The target is a VapC toxin family PIN domain ribonuclease from Alphaproteobacteria; the sequence may be one domain of it.

Target sequence: MVDTFVLDASALLCLLKGEAGAERVLTVLPHAWISAVHLSETYAHLADLGGTEERIAQAIEGLHLRTVPFDALQARAAGMLQPKGKTFGLSLSDCAALALARQREATAMTTHRAWTDLAEPLGVVVELVG

Starting binder sequence: MSEELRKEKEEFRKQLIELKGKASENLRRIIDKFLERLDEVDDEDIEIFKRHVYVLYLIVNLQ

Here is the predicted structure of the unmutated complex.
Amino acid sequence: MVDTFVLDASALLCLLKGEAGAERVLTVLPHAWISAVHLSETYAHLADLGGTEERIAQAIEGLHLRTVPFDALQARAAGMLQPKGKTFGLSLSDCAALALARQREATAMTTHRAWTDLAEPLGVVVELVG
Amino acid sequence: MSEELRKEKEEFRKQLIELKGKASENLRRIIDKFLERLDEVDDEDIEIFKRHVYVLYLIVNLQ
Repeated sequence: MVDTFVLDASALLCLLKGEAGAERVLTVLPHAWISAVHLSETYAHLADLGGTEERIAQAIEGLHLRTVPFDALQARAAGMLQPKGKTFGLSLSDCAALALARQREATAMTTHRAWTDLAEPLGVVVELVG
Repeated sequence: MSEELRKEKEEFRKQLIELKGKASENLRRIIDKFLERLDEVDDEDIEIFKRHVYVLYLIVNLQ
């Protein structure tokens, strides 16, 4: 079975910043999805570092990463994970990525170690990068 | 290997070397791995390889 991945913002940033984990993220990119919520966080982080909208958009749009809109169904899935996610210190945005990963039976890829504690409780395979 | 594939590989080698000159230390290591693998890329893998080179270009120029 070909593995499918859902990147959170931290994993995508490893690639975009050329940091540890970048090669692994690059390798999985053709099979990767991202929640629009985490895409927004990626834009925000790069803007905070001083990037212009034009340069950031050129880089991110050039990846042709499959972006999943945060519509009512995605909002429901993420929200219904929140009670369990809060006990593990996860934000609503973290739950958006994890819900998407569960929905697509994908590996959630992140730098956040806390996500590995959720593989069994949430039924989401997690891979750490970085 | 076809003449077209050979020419594409030569062009990618030139592009990767140029990108390496602009890249951070971690990105240079990644580019070196791509340079080492380039001779082994065949017609089946060339489109994925092209995609990776383009992404490396975007990242280097974002910096």

The structures here are computed, and the verdicts on binding are read from those modelled interfaces; nothing has been measured.

The starting design is the first baseline. On its second helix, the binder's Asn26 hydrogen-bonds through its side chain to the backbone of the target's Gly18 and Glu19. On the third helix, the binder's His52 lies against the target's Leu26. What is the expected binding outcome of p.Asn26Ile + p.His52Lys?

Probably improved binding, and the pair is carried into the baseline. Ile26 gives up the hydrogen bonds and rests against the target's Glu19 instead, while Lys52 keeps the contact with Leu26. One possible reason is that an apolar side chain at 26 avoids the cost of burying a polar amide. The two edits arrive together, so neither can be credited alone.

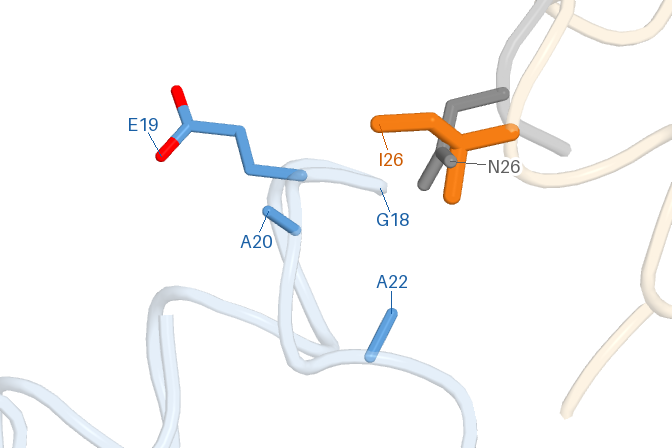
Close-up of p.Asn26Ile, with the old side chain in gray, the new one in orange and the target's Gly18, Glu19, Ala20 and Ala22 in blue. Here and below, any dashes link polar atoms that lie close in one sampled model; the discussion ignores those that don't recur across predictions.

Tyr54, on the binder's third helix, makes only a glancing contact with the target's Gly62. Is it correct to say that the p.Tyr54His variant outperforms the baseline in binding the target?

Incorrect; predicted performance is on par, and the baseline keeps Tyr54. His54 makes the same marginal contact with Gly62, and the binder's Lys52 picks up a contact with the target's Thr27. A likely reading is that a side chain touching so little can change from one ring to another at small cost.

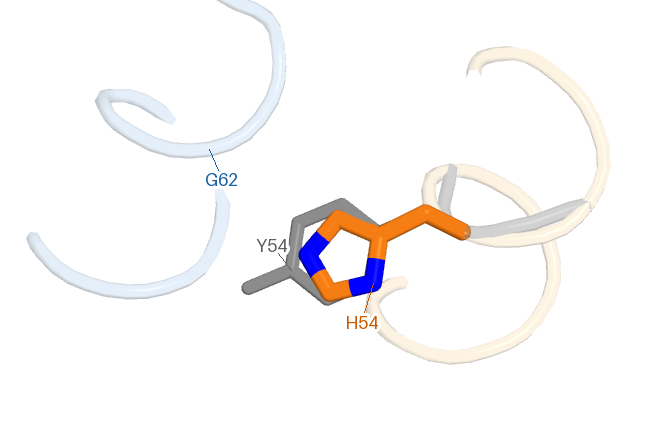
Close-up of p.Tyr54His beside the target's Gly62.

Near the end of the third helix, the binder's Ile59 sits against two leucines of the target, Leu15 and Leu16. Does the p.Ile59Val variant hold on to the target more tightly?

Seemingly yes, by prediction, and Val59 joins the baseline. It touches the same two leucines as before, so the listed contacts do not explain the gain. Valine is smaller by one carbon and just as apolar; perhaps it relieves some crowding, but that is only an inference.

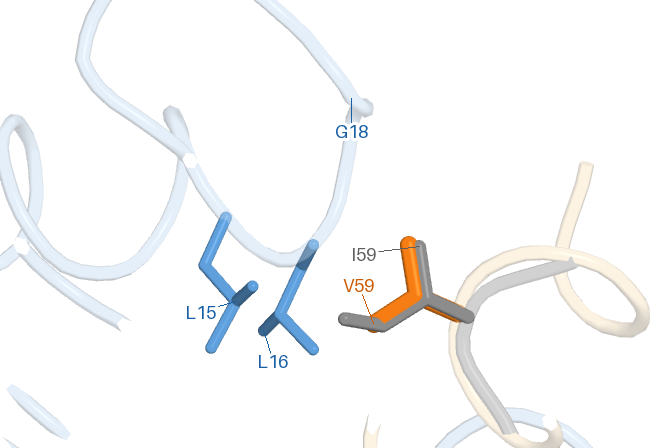
Close-up of p.Ile59Val with the target's Leu15, Leu16 and Gly18.

Leu56 lies in the middle of the binder's third helix and presses on the target's Leu26. Is p.Leu56Phe a neutral change as far as binding goes?

No, it's predicted to be detrimental, and the baseline keeps Leu56. Phe56 still meets Leu26, but the surroundings shift. The binder's Lys33 loses the target's Glu23, Lys52 loses Pro30 and Val55 loses Leu29, while Leu62 gains Leu46 and Ile56. The larger aromatic ring probably needs more room than leucine does, at the expense of its neighbors' contacts.

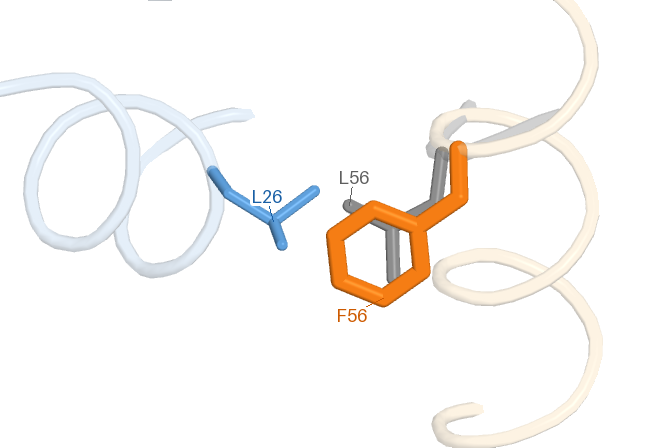
Close-up of p.Leu56Phe beside the target's Leu26.

Two residues of the binder's second helix change next. Ile30 covers the target's Ala22 and Glu23, and Phe34 lies on the target's Leu26. Could you be kind and say whether after p.Ile30Asn + p.Phe34Leu the binder attaches to the target better than before?

No, it is expected to attach much less well, and the baseline stands. The model no longer settles on a reliable placement for the binder, so there are no new contacts to read. Asparagine brings a polar group to an apolar position, and leucine lacks phenylalanine's aromatic ring; either could contribute, and this round cannot separate them.

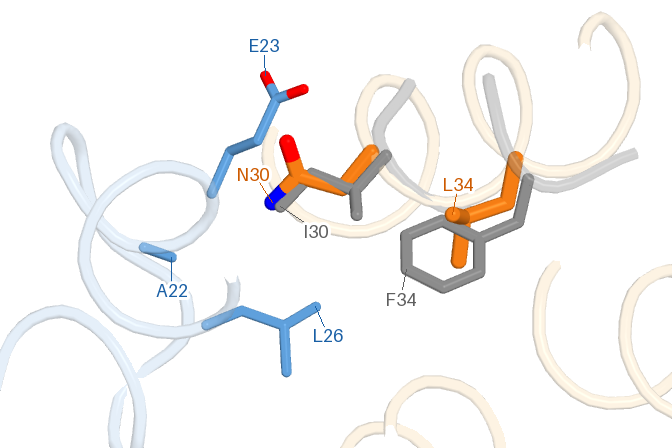
Close-up of p.Ile30Asn and p.Phe34Leu with the target's Ala22, Glu23 and Leu26.

This round changes three places. Glu8, on the binder's first helix, has no steady contact with the target, and neither has Ile48, at the start of the third. Arg51, a little further along that helix, only grazes the target's Pro30. Will the target be bound less tightly after p.Glu8Lys + p.Ile48Glu + p.Arg51Tyr?

No, more tightly, and by a large predicted margin; all three edits enter the baseline. Tyr51 now covers the target's Leu29, Pro30 and Leu63, and its side chain hydrogen-bonds to the backbone of Leu63. Glu48 reaches Pro30, while Lys8 still touches nothing steadily. Tyr51 gains the most contact, plausibly because tyrosine joins an aromatic face to a polar hydroxyl, but the round does not isolate it.

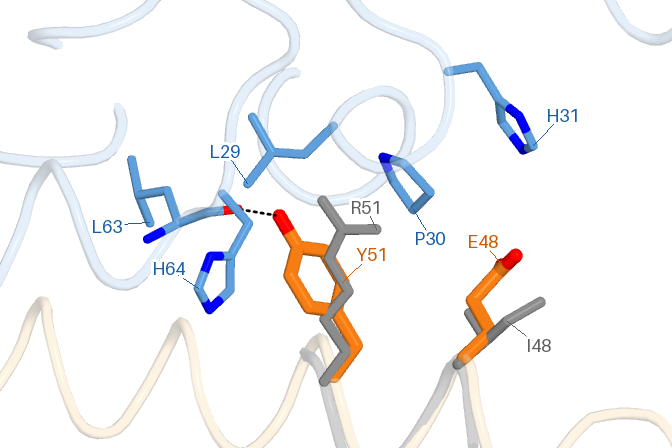
Close-up of p.Arg51Tyr and p.Ile48Glu with the target's Leu29, Pro30, His31, Leu63 and His64.

Three contact residues are replaced together. The binder's Leu27, on the second helix, rests on the target's Gly18. On the third helix, Tyr51 holds Leu29, Pro30 and Leu63 as just described, and Leu56 presses on Leu26. What is the expected binding outcome of p.Leu27Glu + p.Tyr51His + p.Leu56Val?

Probably strongly diminished binding, so the baseline is unchanged. Glu27 and Val56 keep only slight contact with Gly18 and Leu26. His51 hydrogen-bonds to the backbone of the target's Gly62 and touches Leu63 and His64, but it loses Leu29 and Pro30. The binder's Lys52 also loses Thr27, and Tyr54 loses Gly62. A charge at 27 and smaller side chains at 51 and 56 all plausibly weaken the contact, in unknown shares.

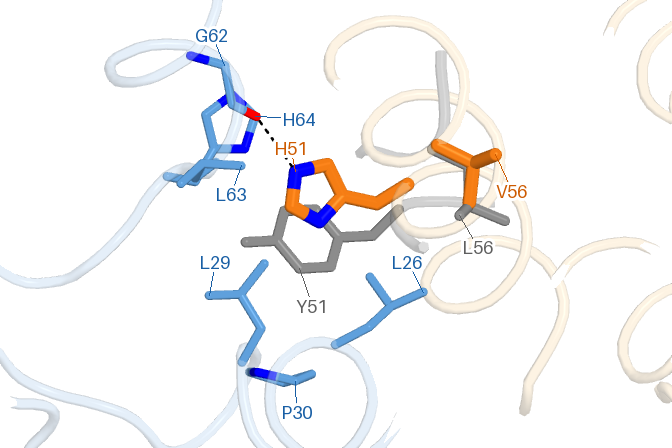
Close-up of p.Tyr51His and p.Leu56Val with the target's Leu26, Leu29, Pro30, Gly62, Leu63 and His64.

The same two leucines of the binder, Leu27 against the target's Gly18 and Leu56 against its Leu26, are now given different replacements. Is it correct to say that the p.Leu27Ala + p.Leu56Glu variant outperforms the baseline in binding the target?

Incorrect; it is predicted to underperform badly, and both leucines stay. No dependable placement of the binder emerges, so the new side chains have no contacts to report. Alanine offers much less surface than leucine, and glutamate puts a charge where an apolar side chain met Leu26. Both are reasonable suspects, but they cannot be told apart here.

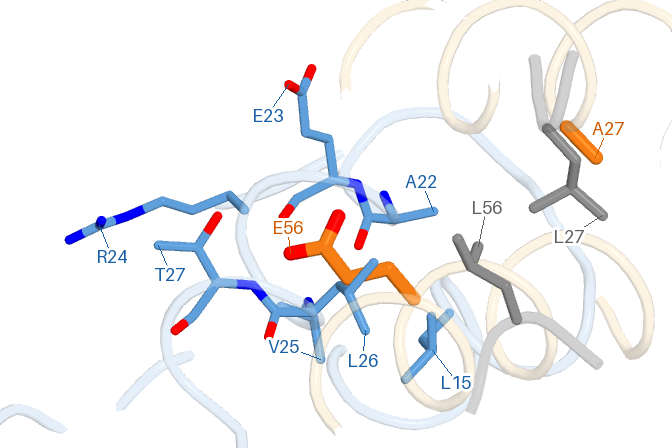
Close-up of p.Leu56Glu and p.Leu27Ala, the variant laid onto the earlier design's pose, with the target's Leu15, Ala22, Glu23, Arg24, Val25, Leu26 and Thr27.

Glu48 came into the baseline in company, and it lies against the target's Pro30. This round returns that one position to isoleucine. Does the p.Glu48Ile variant hold on to the target more tightly?

Seemingly not; its predicted grip stays similar, and the baseline keeps Glu48. Ile48 makes only a faint contact with Pro30. The position therefore seems tolerant of either side chain, probably because it adds little to the interface. It also suggests that the large predicted gain which arrived with Glu48 owes little to it.

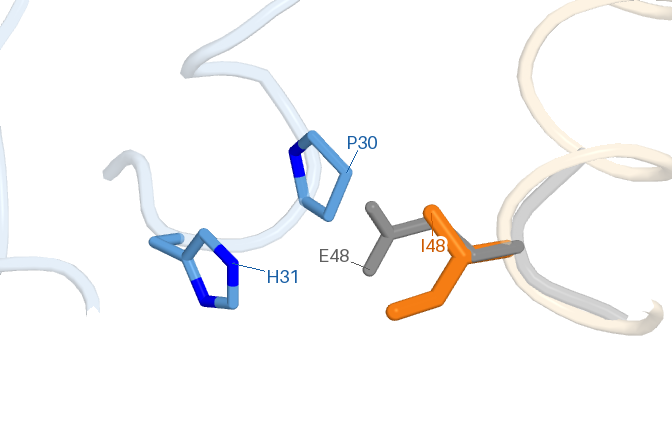
Close-up of p.Glu48Ile with the target's Pro30 and His31.

Now the tail end of the binder. Tyr54 touches the target's Gly62, Leu62 sits on Leu16 and Ala59, and the side chain of Gln63, in the closing loop, hydrogen-bonds to the backbone of Leu16. Is p.Tyr54His + p.Leu62Phe + p.Gln63Asn a neutral change as far as binding goes?

Yes, neutral by prediction, and the baseline stays as it was. His54 hydrogen-bonds to the backbone of Gly62. Phe62 leaves Leu16, keeps Ala59 and adds the target's Leu46, Arg55 and Ile56, with a hydrogen bond from its own backbone to Arg55. Asn63 keeps the bond to Leu16 and adds Lys17, while the binder's Leu58 loses Ala59. Phenylalanine is still apolar, which may be why the swap is tolerated.

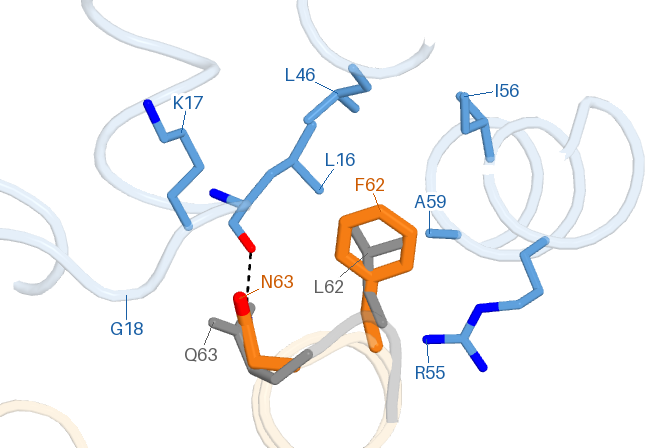
Close-up of p.Leu62Phe and p.Gln63Asn with the target's Leu16, Lys17, Gly18, Leu46, Arg55, Ile56 and Ala59.

On the second helix, the binder's Ile30 covers the target's Ala22 and Glu23, and Lys33 forms a salt bridge with Glu23. On the third, Lys52 touches Leu26, Thr27 and Pro30. Could you be kind and say whether after p.Ile30Asn + p.Lys33Arg + p.Lys52Phe the binder attaches to the target better than before?

No, it is predicted to attach far less well, and none of the three edits is kept. Arg33 preserves the salt bridge with Glu23. Asn30 keeps Glu23 but loses Ala22, and Phe52 keeps Leu26 and Pro30 but loses Thr27. Since the charge at 33 is conserved, the trouble more likely lies at 30, at 52 or at both.

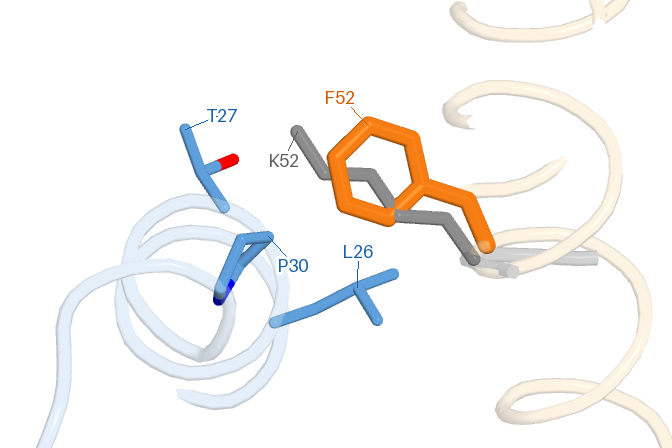
Close-up of p.Lys52Phe with the target's Leu26, Thr27 and Pro30.

Ile30 and Lys52 change again, with the contacts just given, and so does the binder's Leu62, which rests on the target's Leu16 and Ala59. Will the target be bound less tightly after p.Ile30Leu + p.Lys52Leu + p.Leu62Lys?

Yes, much less tightly, according to the prediction, and the baseline holds. The binder has no trustworthy placement in the model, so no new contacts can be described. Lysine at 62 sets a positive charge where an apolar side chain met Leu16 and Ala59, which is a plausible cause, though the other two edits may share in it.

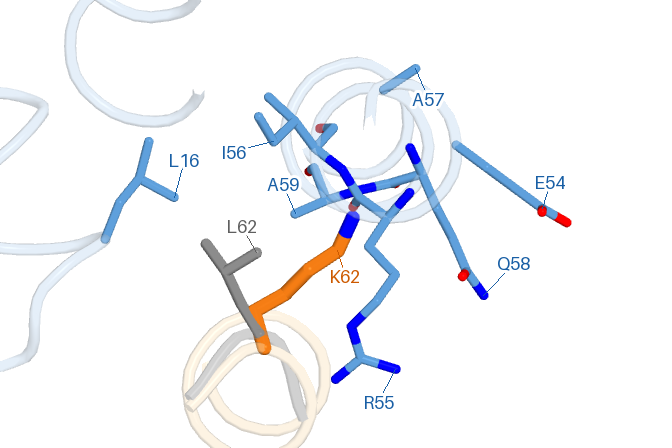
Close-up of p.Leu62Lys, the variant laid onto the earlier design's pose, with the target's Leu16, Glu54, Arg55, Ile56, Ala57, Gln58 and Ala59.

The binder's Phe34 lies on the target's Leu26, which Lys52 also touches along with Thr27 and Pro30. Leu62 is still on Leu16 and Ala59. What is the expected binding outcome of p.Phe34Tyr + p.Lys52Phe + p.Leu62Arg?

Probably greatly diminished binding; the baseline is not replaced. Once more the model gives no reliable position for the binder, and so no contacts. Arginine, like lysine, is charged and may suit the apolar neighborhood of 62 poorly. The added hydroxyl at 34 and the lost charge at 52 remain possible contributors.

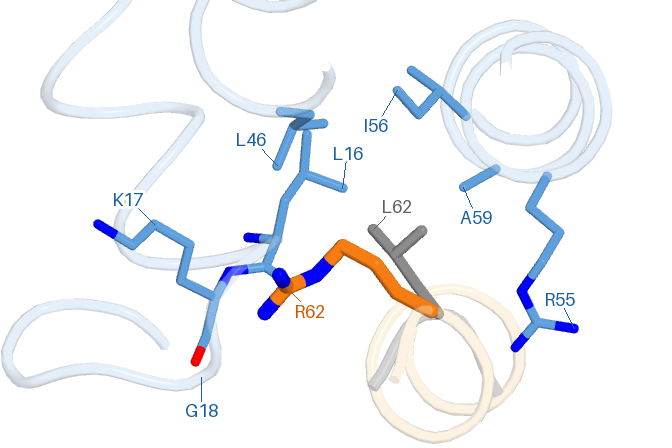
Close-up of p.Leu62Arg, the variant laid onto the earlier design's pose, with the target's Leu16, Lys17, Gly18, Leu46, Arg55, Ile56 and Ala59.

Attention moves to the start of the second helix. Ser24, in the loop before it, brushes the target's Gly18, and Ile26 sits on Gly18 and Glu19. Is it correct to say that the p.Ser24Arg + p.Ile26Tyr variant outperforms the baseline in binding the target?

Incorrect; it is predicted to underperform, and Ser24 and Ile26 remain. Arg24 finds no steady partner on the target. Tyr26 keeps Glu19 and reaches Ala20 and Ala22, but gives up Gly18. More contacts at 26 do not bring better predicted binding; tyrosine's bulk may fit less well, though Arg24 could also be to blame.

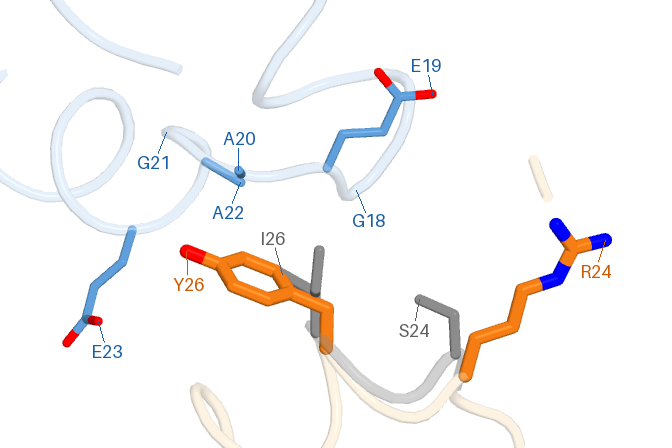
Close-up of p.Ile26Tyr and p.Ser24Arg with the target's Gly18, Glu19, Ala20, Gly21, Ala22 and Glu23.

Ile26 changes again, from its place on the target's Gly18 and Glu19, this time together with Tyr51, which covers Leu29, Pro30 and Leu63 and hydrogen-bonds to the backbone of Leu63. Does the p.Ile26Lys + p.Tyr51Ile variant hold on to the target more tightly?

Seemingly not; its predicted grip loosens severely, and the baseline keeps both residues. Lys26 touches only Gly18, and Ile51 has no steady contact at all. Isoleucine has neither the aromatic ring nor the hydroxyl of tyrosine, which probably matters here, but the share due to Lys26 is unknown.

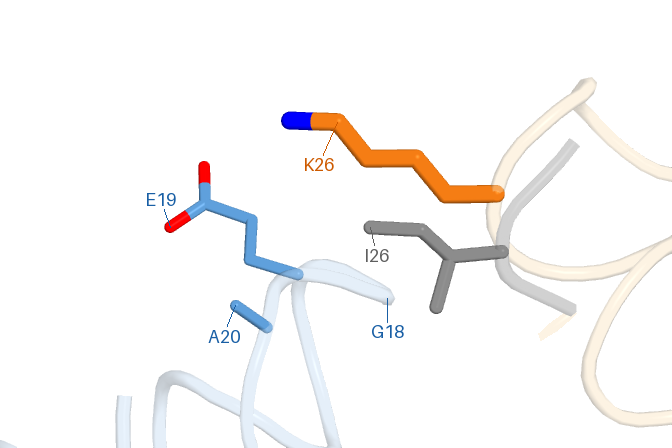
Close-up of p.Ile26Lys with the target's Gly18, Glu19 and Ala20.

Three familiar positions move at once: the binder's Ile26 on the target's Gly18 and Glu19, Ile30 on Ala22 and Glu23, and Tyr54 on Gly62. Is p.Ile26His + p.Ile30Leu + p.Tyr54Thr a neutral change as far as binding goes?

No, it's detrimental, and heavily so by prediction; the baseline is untouched. His26 exchanges Gly18 for Ala20 while keeping Glu19, Leu30 keeps Glu23 but loses Ala22, and Thr54 loses the target altogether. Threonine is small and has no ring, which may explain the lost contact at 54, but the overall drop belongs to the three edits jointly.

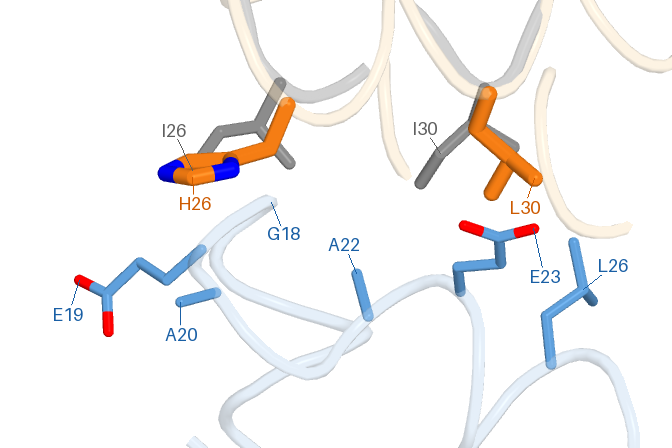
Close-up of p.Ile26His and p.Ile30Leu with the target's Gly18, Glu19, Ala20, Ala22, Glu23 and Leu26.

The two edits at the binder's tail return, now with Tyr54 left in place. Leu62 rests on the target's Leu16 and Ala59, and the Gln63 side chain hydrogen-bonds to the backbone of Leu16. Could you be kind and say whether after p.Leu62Phe + p.Gln63Asn the binder attaches to the target better than before?

No, about as before, by prediction, so the baseline keeps Leu62 and Gln63. Phe62 again trades Leu16 for Leu46, Arg55 and Ile56, keeps Ala59, and hydrogen-bonds to Arg55 through its backbone. Asn63 keeps its bond to Leu16 and adds Lys17. The new contacts bring no predicted gain, perhaps because losing Leu16 offsets them.

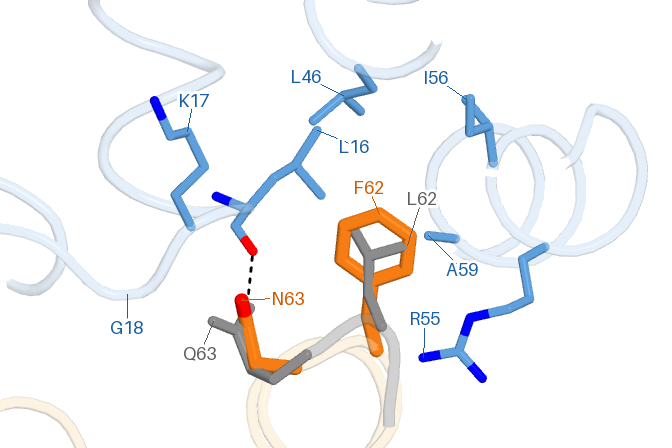
Close-up of p.Leu62Phe and p.Gln63Asn, without a change at Tyr54, with the target's Leu16, Lys17, Gly18, Leu46, Arg55, Ile56 and Ala59.

Lys33, on the binder's second helix, touches the target's Glu23 and forms a salt bridge with it. This round changes that residue alone. Will the target be bound less tightly after p.Lys33Tyr?

Yes, less tightly, the prediction says, and Lys33 stays. Tyr33 has only a weak contact with Glu23. The likely reason is charge: tyrosine is neutral and cannot replace the salt bridge that lysine makes with glutamate.

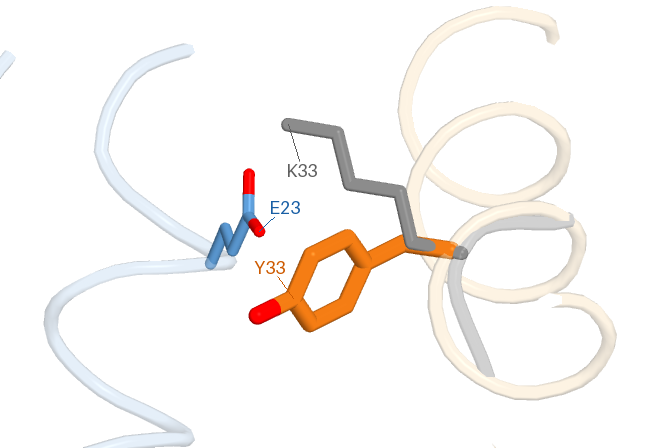
Close-up of p.Lys33Tyr beside the target's Glu23.

The baseline now standing is the best design overall, predicted to bind far better than the starting one. It carries p.Glu8Lys + p.Asn26Ile + p.Ile48Glu + p.Arg51Tyr + p.His52Lys + p.Ile59Val.

Best binder sequence: MSEELRKKKEEFRKQLIELKGKASEILRRIIDKFLERLDEVDDEDIEEFKYKVYVLYLVVNLQ

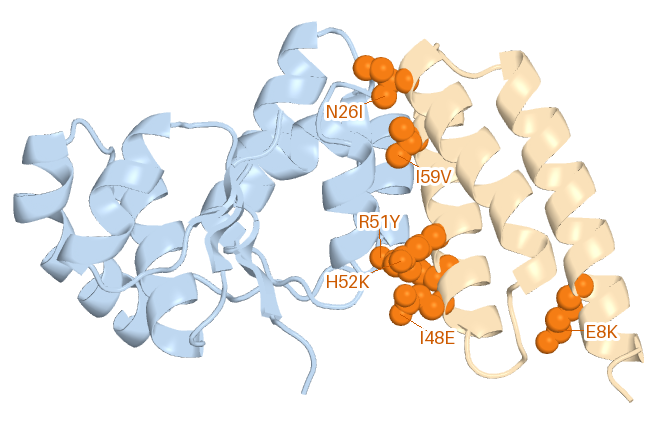
The whole final complex, with the target in pale blue, the binder in pale orange and the side chains that differ from the start as orange spheres.

What, then, does this target want from a binder? The predictions favor two helices that set apolar side chains against its leucines, alanines and Gly18, with a few well-placed polar groups.

On the second helix, they favor isoleucine at 26 and 30, leucine at 27 and phenylalanine at 34. Every replacement tried for these residues ranks lower, though always alongside other edits. Position 33 wants a positive charge facing the target's Glu23: tyrosine alone weakens predicted binding, while arginine keeps the salt bridge but was tried only in a losing combination.

On the third helix, tyrosine at 51 appears central, covering Leu29, Pro30 and Leu63; histidine and isoleucine there both fall in poor combinations. Leucine suits 56, where phenylalanine alone is predicted to be worse, and valine at 59 is predicted to be better than isoleucine. Lysine at 52 is the safer choice, since phenylalanine and leucine appear only in failing sets. Position 62 should stay apolar: phenylalanine, tested with asparagine at 63, matches leucine, whereas lysine and arginine occur only in variants predicted to do far worse.

Some places are forgiving. Position 48 accepts glutamate or isoleucine, and 54 accepts tyrosine or histidine, while threonine there is doubtful. By these predictions, the main things to avoid are charges at 27, 56 and 62, polar residues at 30, and the assumption that a larger side chain or a longer list of contacts means a better predicted grip on the target.